# Reviewing a minibinder against a Tenacibaculum DUF6438 protein

A proline in an exposed loop, next to a cysteine and a methionine, marks the site on the target, a DUF6438 domain-containing protein from Tenacibaculum. A 70-residue minibinder sets its second and third helices around this proline. All structures and substitution effects described here are computed predictions, not measurements.

Target sequence: MKETPLLYYGKTPCMGKCPVFDMYVYNDGKVIYKGLQNVTLEGEHKFSLSKNQLQEIEDELKKVDFNIKNETIRDLPSTILKYNGKKLSVRNKEKIKDLVRLLEKIIE

Starting binder: NPPPPADLSLRELFRFLRYLKRQGDPLAESLLRNYDELDLRNPDDIEYIRRIVQAFARKYPDYYRYFFNQ

The two are predicted to dock like this:
């Protein structure tokens, strides 16, 4: 895939059994998901978002504060969001919980 | 005897991660996608990487021994 995704959403490893995956969402609603470890859905999978789903994700993306300061909790994995050349790395997802909910619903 | 993971420098931690990526480990690849040795400044992120490499050393003791005894 040579296209630039609208967003990247991923989870990094932890010391225990945390989900690890990469998710790429594209402007046309295409989703490429790679489940790496401790996930219900393993391996590479492709999904297509409805226009409504994509719009909801874009609306929540506009609310994200990419200047959120990450908490100092050593053993927790990072949730990584990359959008429009910006990167957010957080260990507490509460401030982006609505966006996270929409993204994780894709792979339920 | 290979050095204990707690004694590894940041450079050594990333050299081992790159070795594991070459061996096909998808978690090492994920870490290298999201952390860059040259940009890693936050001490908590450095300690996170060290702890993950400690877990990798336990998961792959033969790779760890081989890589650091060359």
């Amino acid at each position: 895939m040579k296209e630039t995704p609208l967003l990247y959403y991923g989870k990094t490893p932890c010391m225990g059994k945390c989900p690890v995956f990469d998710m790429y969402v594209y402007n046309d609603g295409k989703v490429i998901y790679k489940g790496l470890q401790n996930v219900t859905l393993e391996g590479e999978h492709k999904f297509s978002l409805s226009k409504n789903q994509l719009q909801e994700i874009e609306d929540e993306l506009k609310k994200v504060d990419f200047n959120i300061k990450n908490e100092t909790i050593r053993d927790l994995p990072s949730t990584i969001l990359k959008y429009n050349g910006k990167k957010l790395s957080v260990r507490n997802k509460e401030k982006i919980k609505d966006l996270v909910r929409l993204l994780e619903k894709i792979i339920e | 005897n290979p050095p204990p993971p707690a004694d590894l420098s940041l450079r050594e931690l990333f050299r081992f991660l790159r070795y594991l990526k070459r061996q096909g480990d998808p978690l090492a690849e994920s870490l290298l996608r999201n952390y860059d040795e040259l940009d890693l400044r936050n001490p908590d992120d450095i300690e996170y990487i060290r702890r993950i490499v400690q877990a990798f050393a336990r998961k792959y003791p033969d790779y760890y021994r081989y890589f650091f005894n060359q």

The proline is the target's P13, surrounded by the binder's L27, L31, Y48 and I52. Helix 2 also reaches the target's strands at Y8, D22 and K82, while helix 3 meets its charged loop residues R74, D75 and R91. Every substitution is made in the binder, on the best design so far.

## Round 1: S30R and E47G

S30 in helix 2 grazes the target's K11, P13, V20 and L36, and E47 in helix 3 rests against target R74. Introducing S30R and E47G is predicted to lower binding sharply, so neither is kept. The variant cannot be placed reliably on the target. Arginine may crowd the site and glycine may loosen helix 3, but their effects cannot be separated.

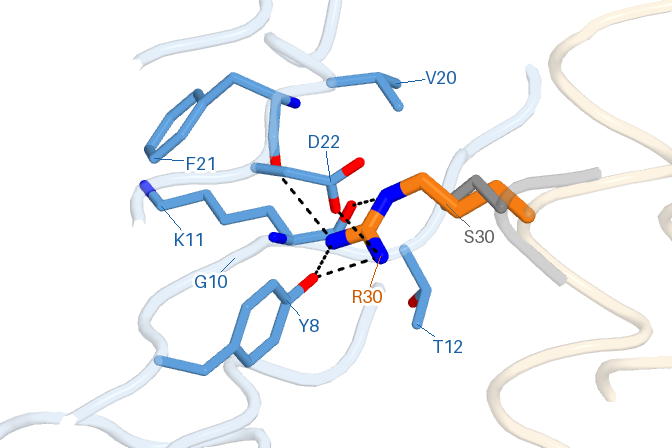
S30R, with the old side chain in gray, the new one in orange, and target residues including K11, V20 and D22 in blue. The close-ups each come from a single predicted structure, whose polar contacts are dashed; only those that persist from model to model count as bonds in the text.

## Round 2: Y48R

Y48 in helix 3 lies against target P13 and hydrogen-bonds to its backbone and to T12. Predicted engagement of the target by the Y48R variant wanes, and tyrosine stays. No dependable binding geometry emerges. Arginine probably suffers from losing the ring and from bringing positive charge near the target's R74 and R91.

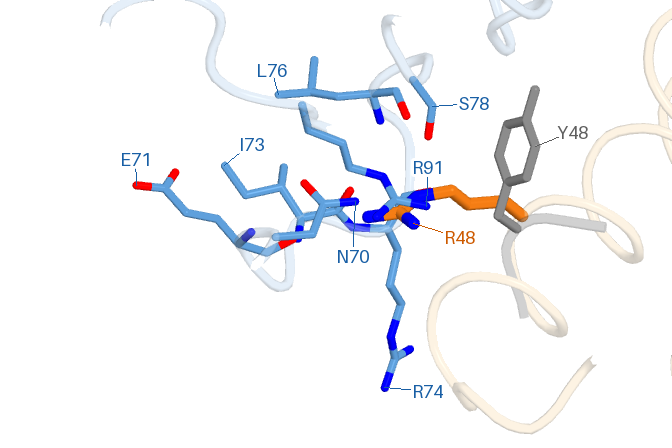
Y48R laid onto the earlier design's pose, near target R74, L76, S78 and R91.

## Round 3: K59A

K59 in helix 3 only brushes target Q37. The binder bearing K59A is predicted to perform like the best design so far, and the substitution is not adopted. Alanine has no lasting contact, while binder R33 settles against target Y8 and D22, and binder N34 against target T12. The lysine side chain appears to contribute little.

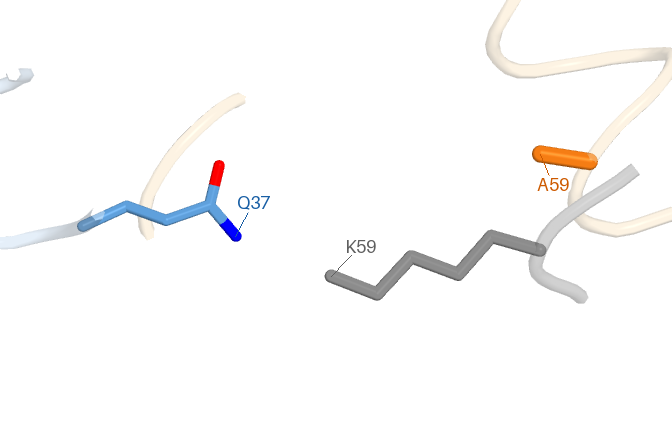
K59A beside target Q37.

## Round 4: K59Y

The same lysine, at the fringe of the interface by target Q37, becomes tyrosine. With K59Y, modelled binding gets worse, so K59 remains. The variant's placement is uncertain. Since alanine is tolerated, the trouble more likely comes from the added ring than from the lost charge.

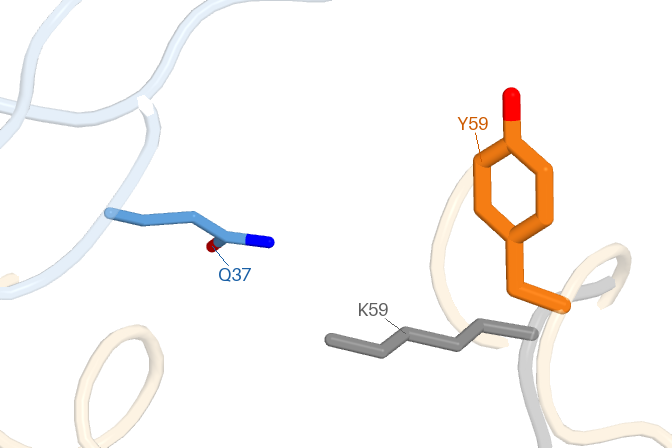
K59Y with target Q37.

## Round 5: L31W and D44N

L31 in helix 2 sits against target P13, and D44 in helix 3 against target T72. Introducing L31W and D44N is expected to lower binding, and both are dropped. There is no trustworthy complex to inspect. Tryptophan may be too large for the space beside the proline, though removing the charge at position 44 could also matter.

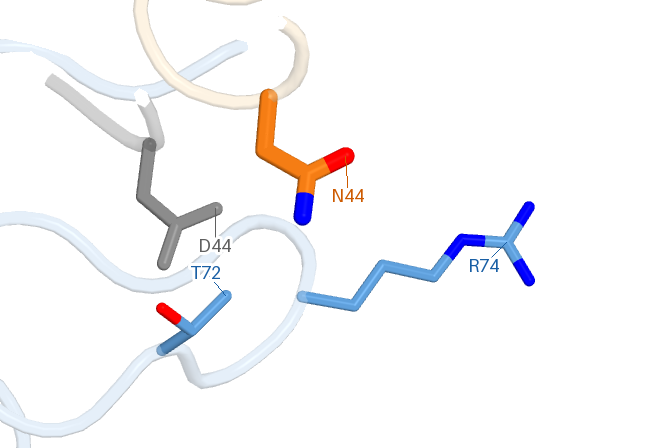
D44N near target T72 and R74.

## Round 6: L27V

L27 in helix 2 nestles against the target's P13, V20 and Q37. Predicted engagement by the L27V variant intensifies greatly, making it the best design so far.

Valine keeps the same partners with one carbon fewer, and binder S30 gains a hydrogen bond to target D22. The shorter side chain plausibly covers this largely nonpolar patch while letting helix 2 seat better against the strands. V27 is carried forward.

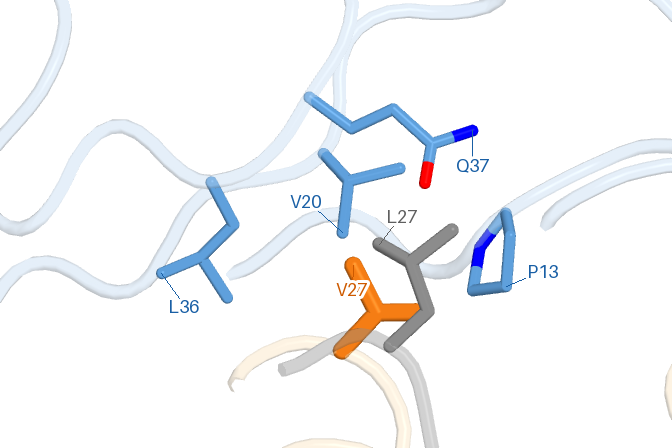
L27V among target P13, V20, L36 and Q37.

## Round 7: L31D and D44L

L31 still contacts target P13, while D44 now only skims target T72 and R74. The binder bearing L31D and D44L is predicted to fall far short of the best design so far and is set aside. Its position on the target is unresolved. Burying a carboxylate against proline is probably costly, but leucine in the polar surroundings of position 44 may share the blame.

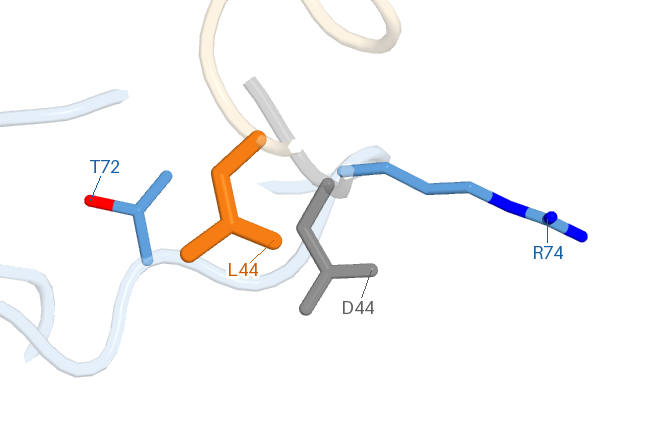
D44L laid onto the earlier design's pose, beside target T72 and R74.

## Round 8: N34H

N34 in helix 2 hydrogen-bonds to the target's Y8 and K82, touches I80 and makes a backbone hydrogen bond with K87. When it comes to N34H, computed binding gets much worse, and asparagine stays.

Histidine keeps the bond to target Y8 and lies against Y8, T12 and I80, but loses the K82 and K87 bonds. Binder V27 also parts from target V20, S30 from target D22, and R33 from target K82. The ring seems to disturb the seating of helix 2 in this sequence.

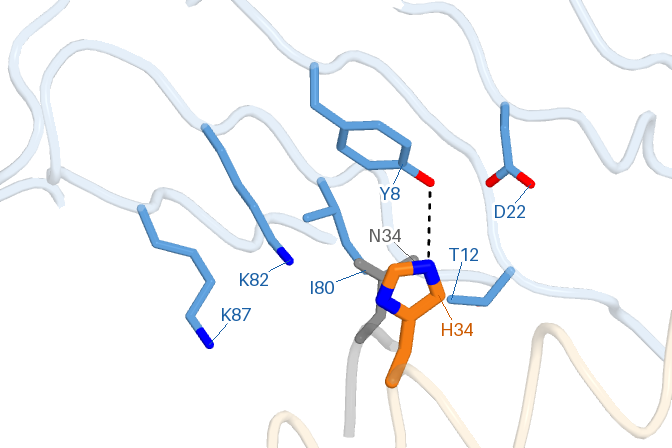
N34H among target Y8, T12, I80, K82 and K87.

## Round 9: S30Q and D45E

S30 hydrogen-bonds to target D22, while D45 in helix 3 has no stable partner in the current design. Introducing S30Q and D45E is predicted to raise binding, and both join V27 in the best design so far.

Q30 keeps the D22 bond, hydrogen-bonds to the backbone of target K11 and F21, and lies along T12 and L36. E45 forms a hydrogen bond with target N70 and a salt bridge with R91. Both longer side chains appear to reach more partners, although this round alone cannot divide the credit.

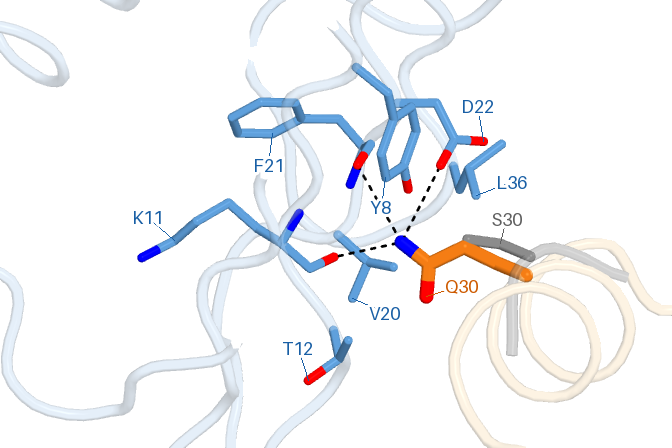
S30Q among target K11, T12, F21, D22 and L36.

## Round 10: P26F

P26 in helix 2 makes only glancing contact with target L36. Modelled engagement by the P26F variant weakens, so proline is retained. Phenylalanine does little more against L36, and binder Q30 loses its bond to target D22. Proline may matter more for shaping the start of the helix than for touching the target.

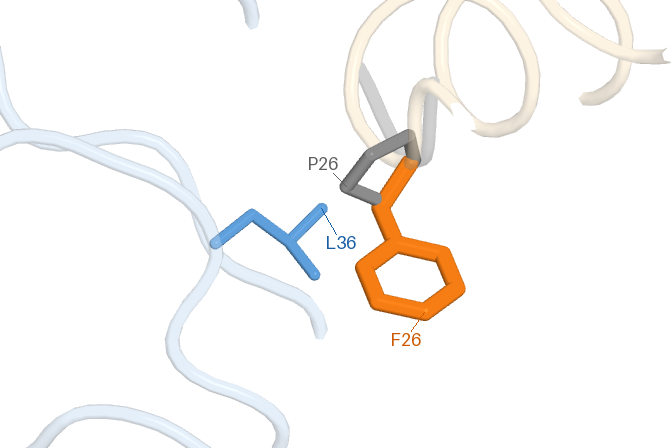
P26F beside target L36.

## Round 11: Y35T and K59H

Y35, in the loop after helix 2, hydrogen-bonds to target S78, and K59 lightly touches target Q37. The binder bearing Y35T and K59H is predicted to underperform the best design so far by a wide margin, and neither is kept.

Neither new residue holds a contact, and the binder shifts. Its V27, Q30 and R33 lose their respective links to target V20, D22 and K82. Threonine is probably too short to reach S78, but a cost from histidine cannot be excluded.

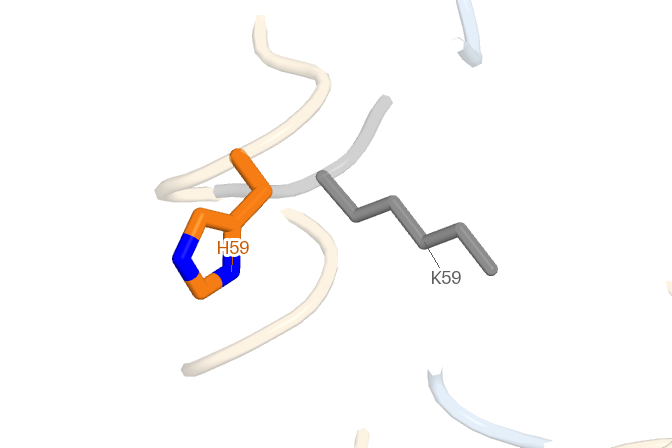
K59H, with the old binder laid onto the new pose.

## Round 12: P26W

P26, just within reach of target L36, becomes tryptophan. With P26W, predicted binding gets far worse, and proline again stays. Tryptophan does rest against L36, so the contacts do not explain the loss. Both aromatic replacements fit the idea that proline's backbone constraint or compactness is worth more than added nonpolar surface.

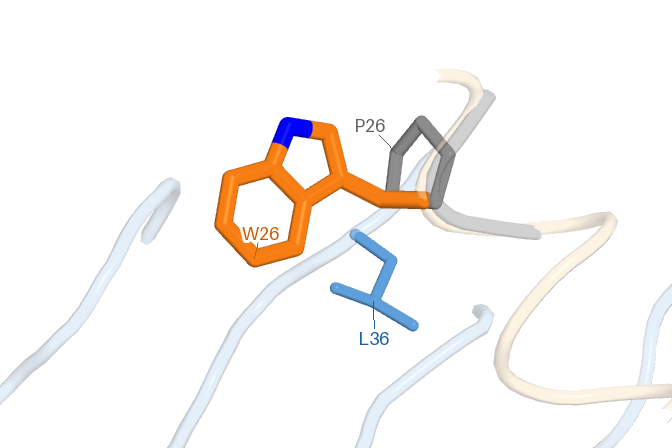
P26W beside target L36.

## Round 13: L31F and I52Y

L31 contacts target P13, and I52 in helix 3 covers target P13 and C14. Introducing L31F and I52Y is expected to lower binding steeply, so both are discarded.

F31 stays on the proline, but Y52 leaves the loop and merely grazes target Q37, while binder Y48 picks up C14. Binder V27 loses target P13 and V20, R33 loses its backbone bond with target K82, and E29 approaches the like-charged target D22. Together, the rings probably overfill the space around the proline.

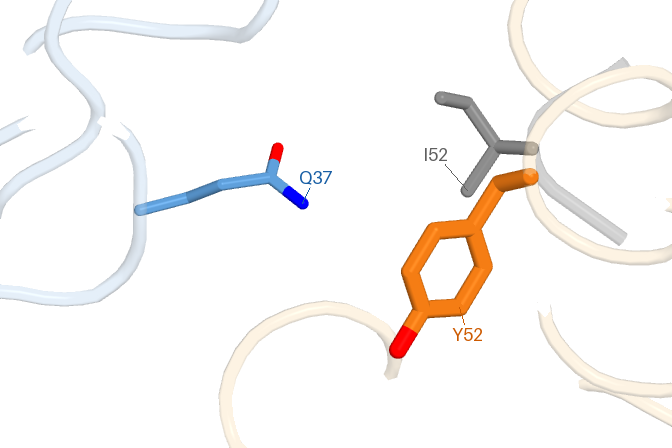
I52Y near target Q37, with the old binder laid onto the new pose.

## Round 14: Y48S

Y48 holds its ring against target P13 and hydrogen-bonds to T12 and the P13 backbone. Predicted engagement by the Y48S variant wanes dramatically, and tyrosine is kept. Serine makes no sustained contact with the target. A hydroxyl is apparently of little use here without a long side chain to deliver it.

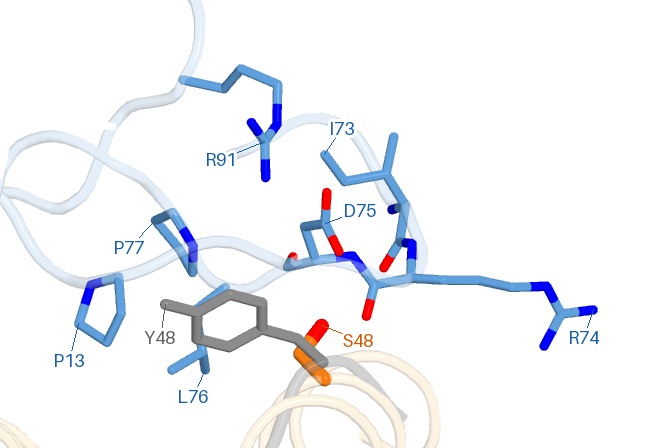
Y48S with target P13, R74, L76, P77 and R91.

## Round 15: Y48E

The same tyrosine, the partner of target T12 and P13, becomes glutamate. The binder bearing Y48E is predicted to underperform the best design so far and is not adopted.

Glutamate hydrogen-bonds to target T12 and S78 and forms a salt bridge with R91, but gives up P13. Binder Y35 loses its own bond to S78, and binder R51 moves away from target M15 and R74. The new polar contacts seem to compensate only partly for the ring.

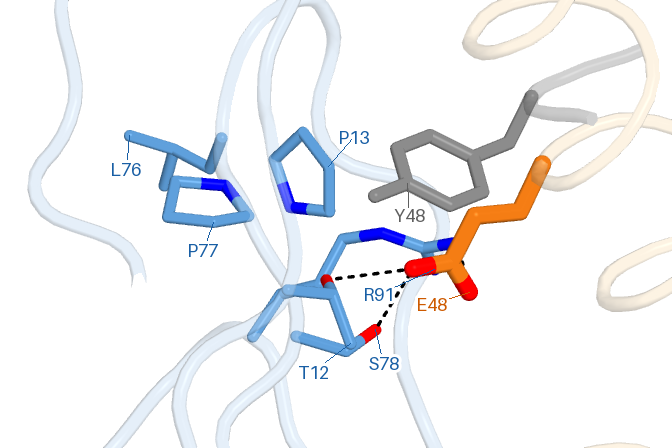
Y48E among target T12, P13, S78 and R91.

## Round 16: N34H and E45D

N34 engages the target's Y8, I80, K82 and K87, and E45 pairs with target N70 and R91. With N34H and E45D, computed binding stays about where it was, and the best design so far is unchanged.

H34 keeps target Y8, I80 and K87, but both it and binder R33 lose their bonds with K82. D45 retains the salt bridge to target R91 without the N70 bond, and binder K59 gains a hydrogen bond to target Q37.

This variant differs from that of round 8 only in having Q30 for S30, yet fares much better. Glutamine may anchor helix 2 firmly enough to accommodate histidine.

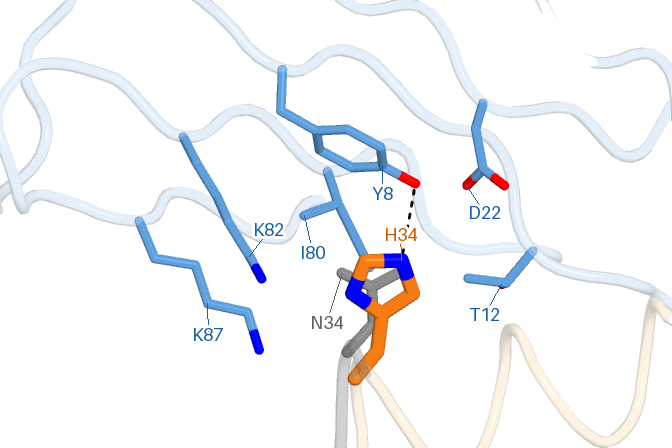
N34H with target Y8, I80, K82 and K87.

## Round 17: Q30E

Q30 hydrogen-bonds to target D22 and the backbone of K11 and F21, and touches T12 and L36. Introducing Q30E is predicted to lower binding severely, so glutamine stays. No reliable arrangement of the complex emerges. Glutamate has nearly the same shape, which points to chemistry: it lacks the amide's hydrogen-bond donor and would put a negative charge beside D22.

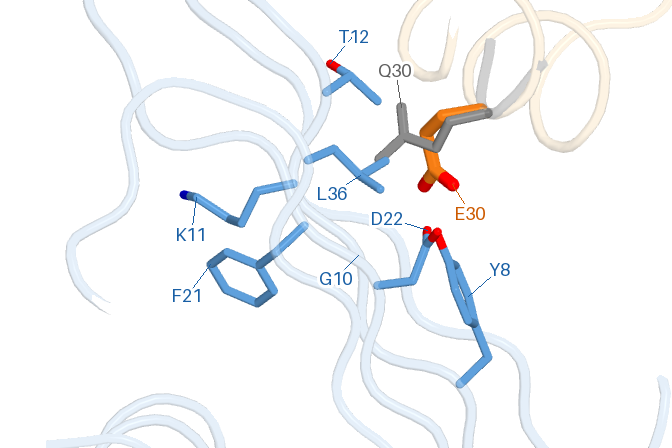
Q30E laid onto the earlier design's pose, near target K11, F21, D22 and L36.

## The best design and what the target wants

The best design overall comes from round 9. It carries L27V, S30Q and D45E and is predicted to bind far better than the start, with a confidently modelled interface.

Final binder: NPPPPADLSLRELFRFLRYLKRQGDPVAEQLLRNYDELDLRNPDEIEYIRRIVQAFARKYPDYYRYFFNQ

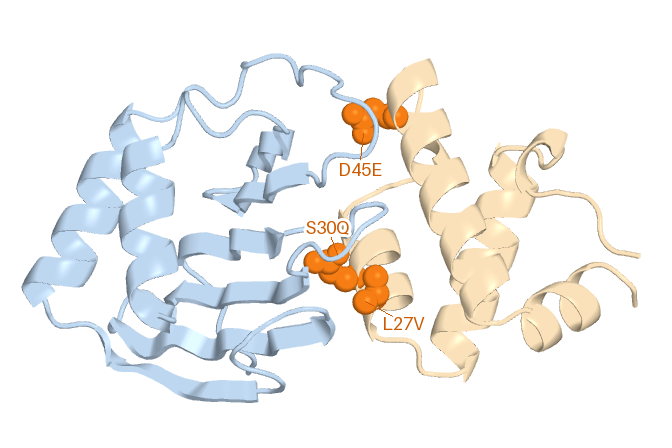
The final complex, with the target in pale blue, the binder in pale orange and the side chains changed by L27V, S30Q and D45E as orange spheres.

The predictions favor a close nonpolar fit around target P13, supplied by the binder's V27, L31 and I52, with valine clearly preferred to leucine at 27. Tyrosine at 48 adds both a ring and hydrogen bonds to that loop, and it outranks arginine, serine and glutamate.

Along the strands, they favor glutamine at binder position 30, whose neutral amide reaches both the target's backbone and D22. The binder's R33, N34 and Y35 extend this polar network, with histidine at 34 tolerated only in the variant that has Q30. An acidic residue at 45 suits target R91, and binder R51 pairs with target D75.

The predictions argue against a negative charge at 30, aromatic replacements for P26 and tyrosine at 59. Arginine at 30, aromatic or acidic residues at 31, threonine at 35 and tyrosine at 52 also look unfavorable, though each appears only alongside another substitution.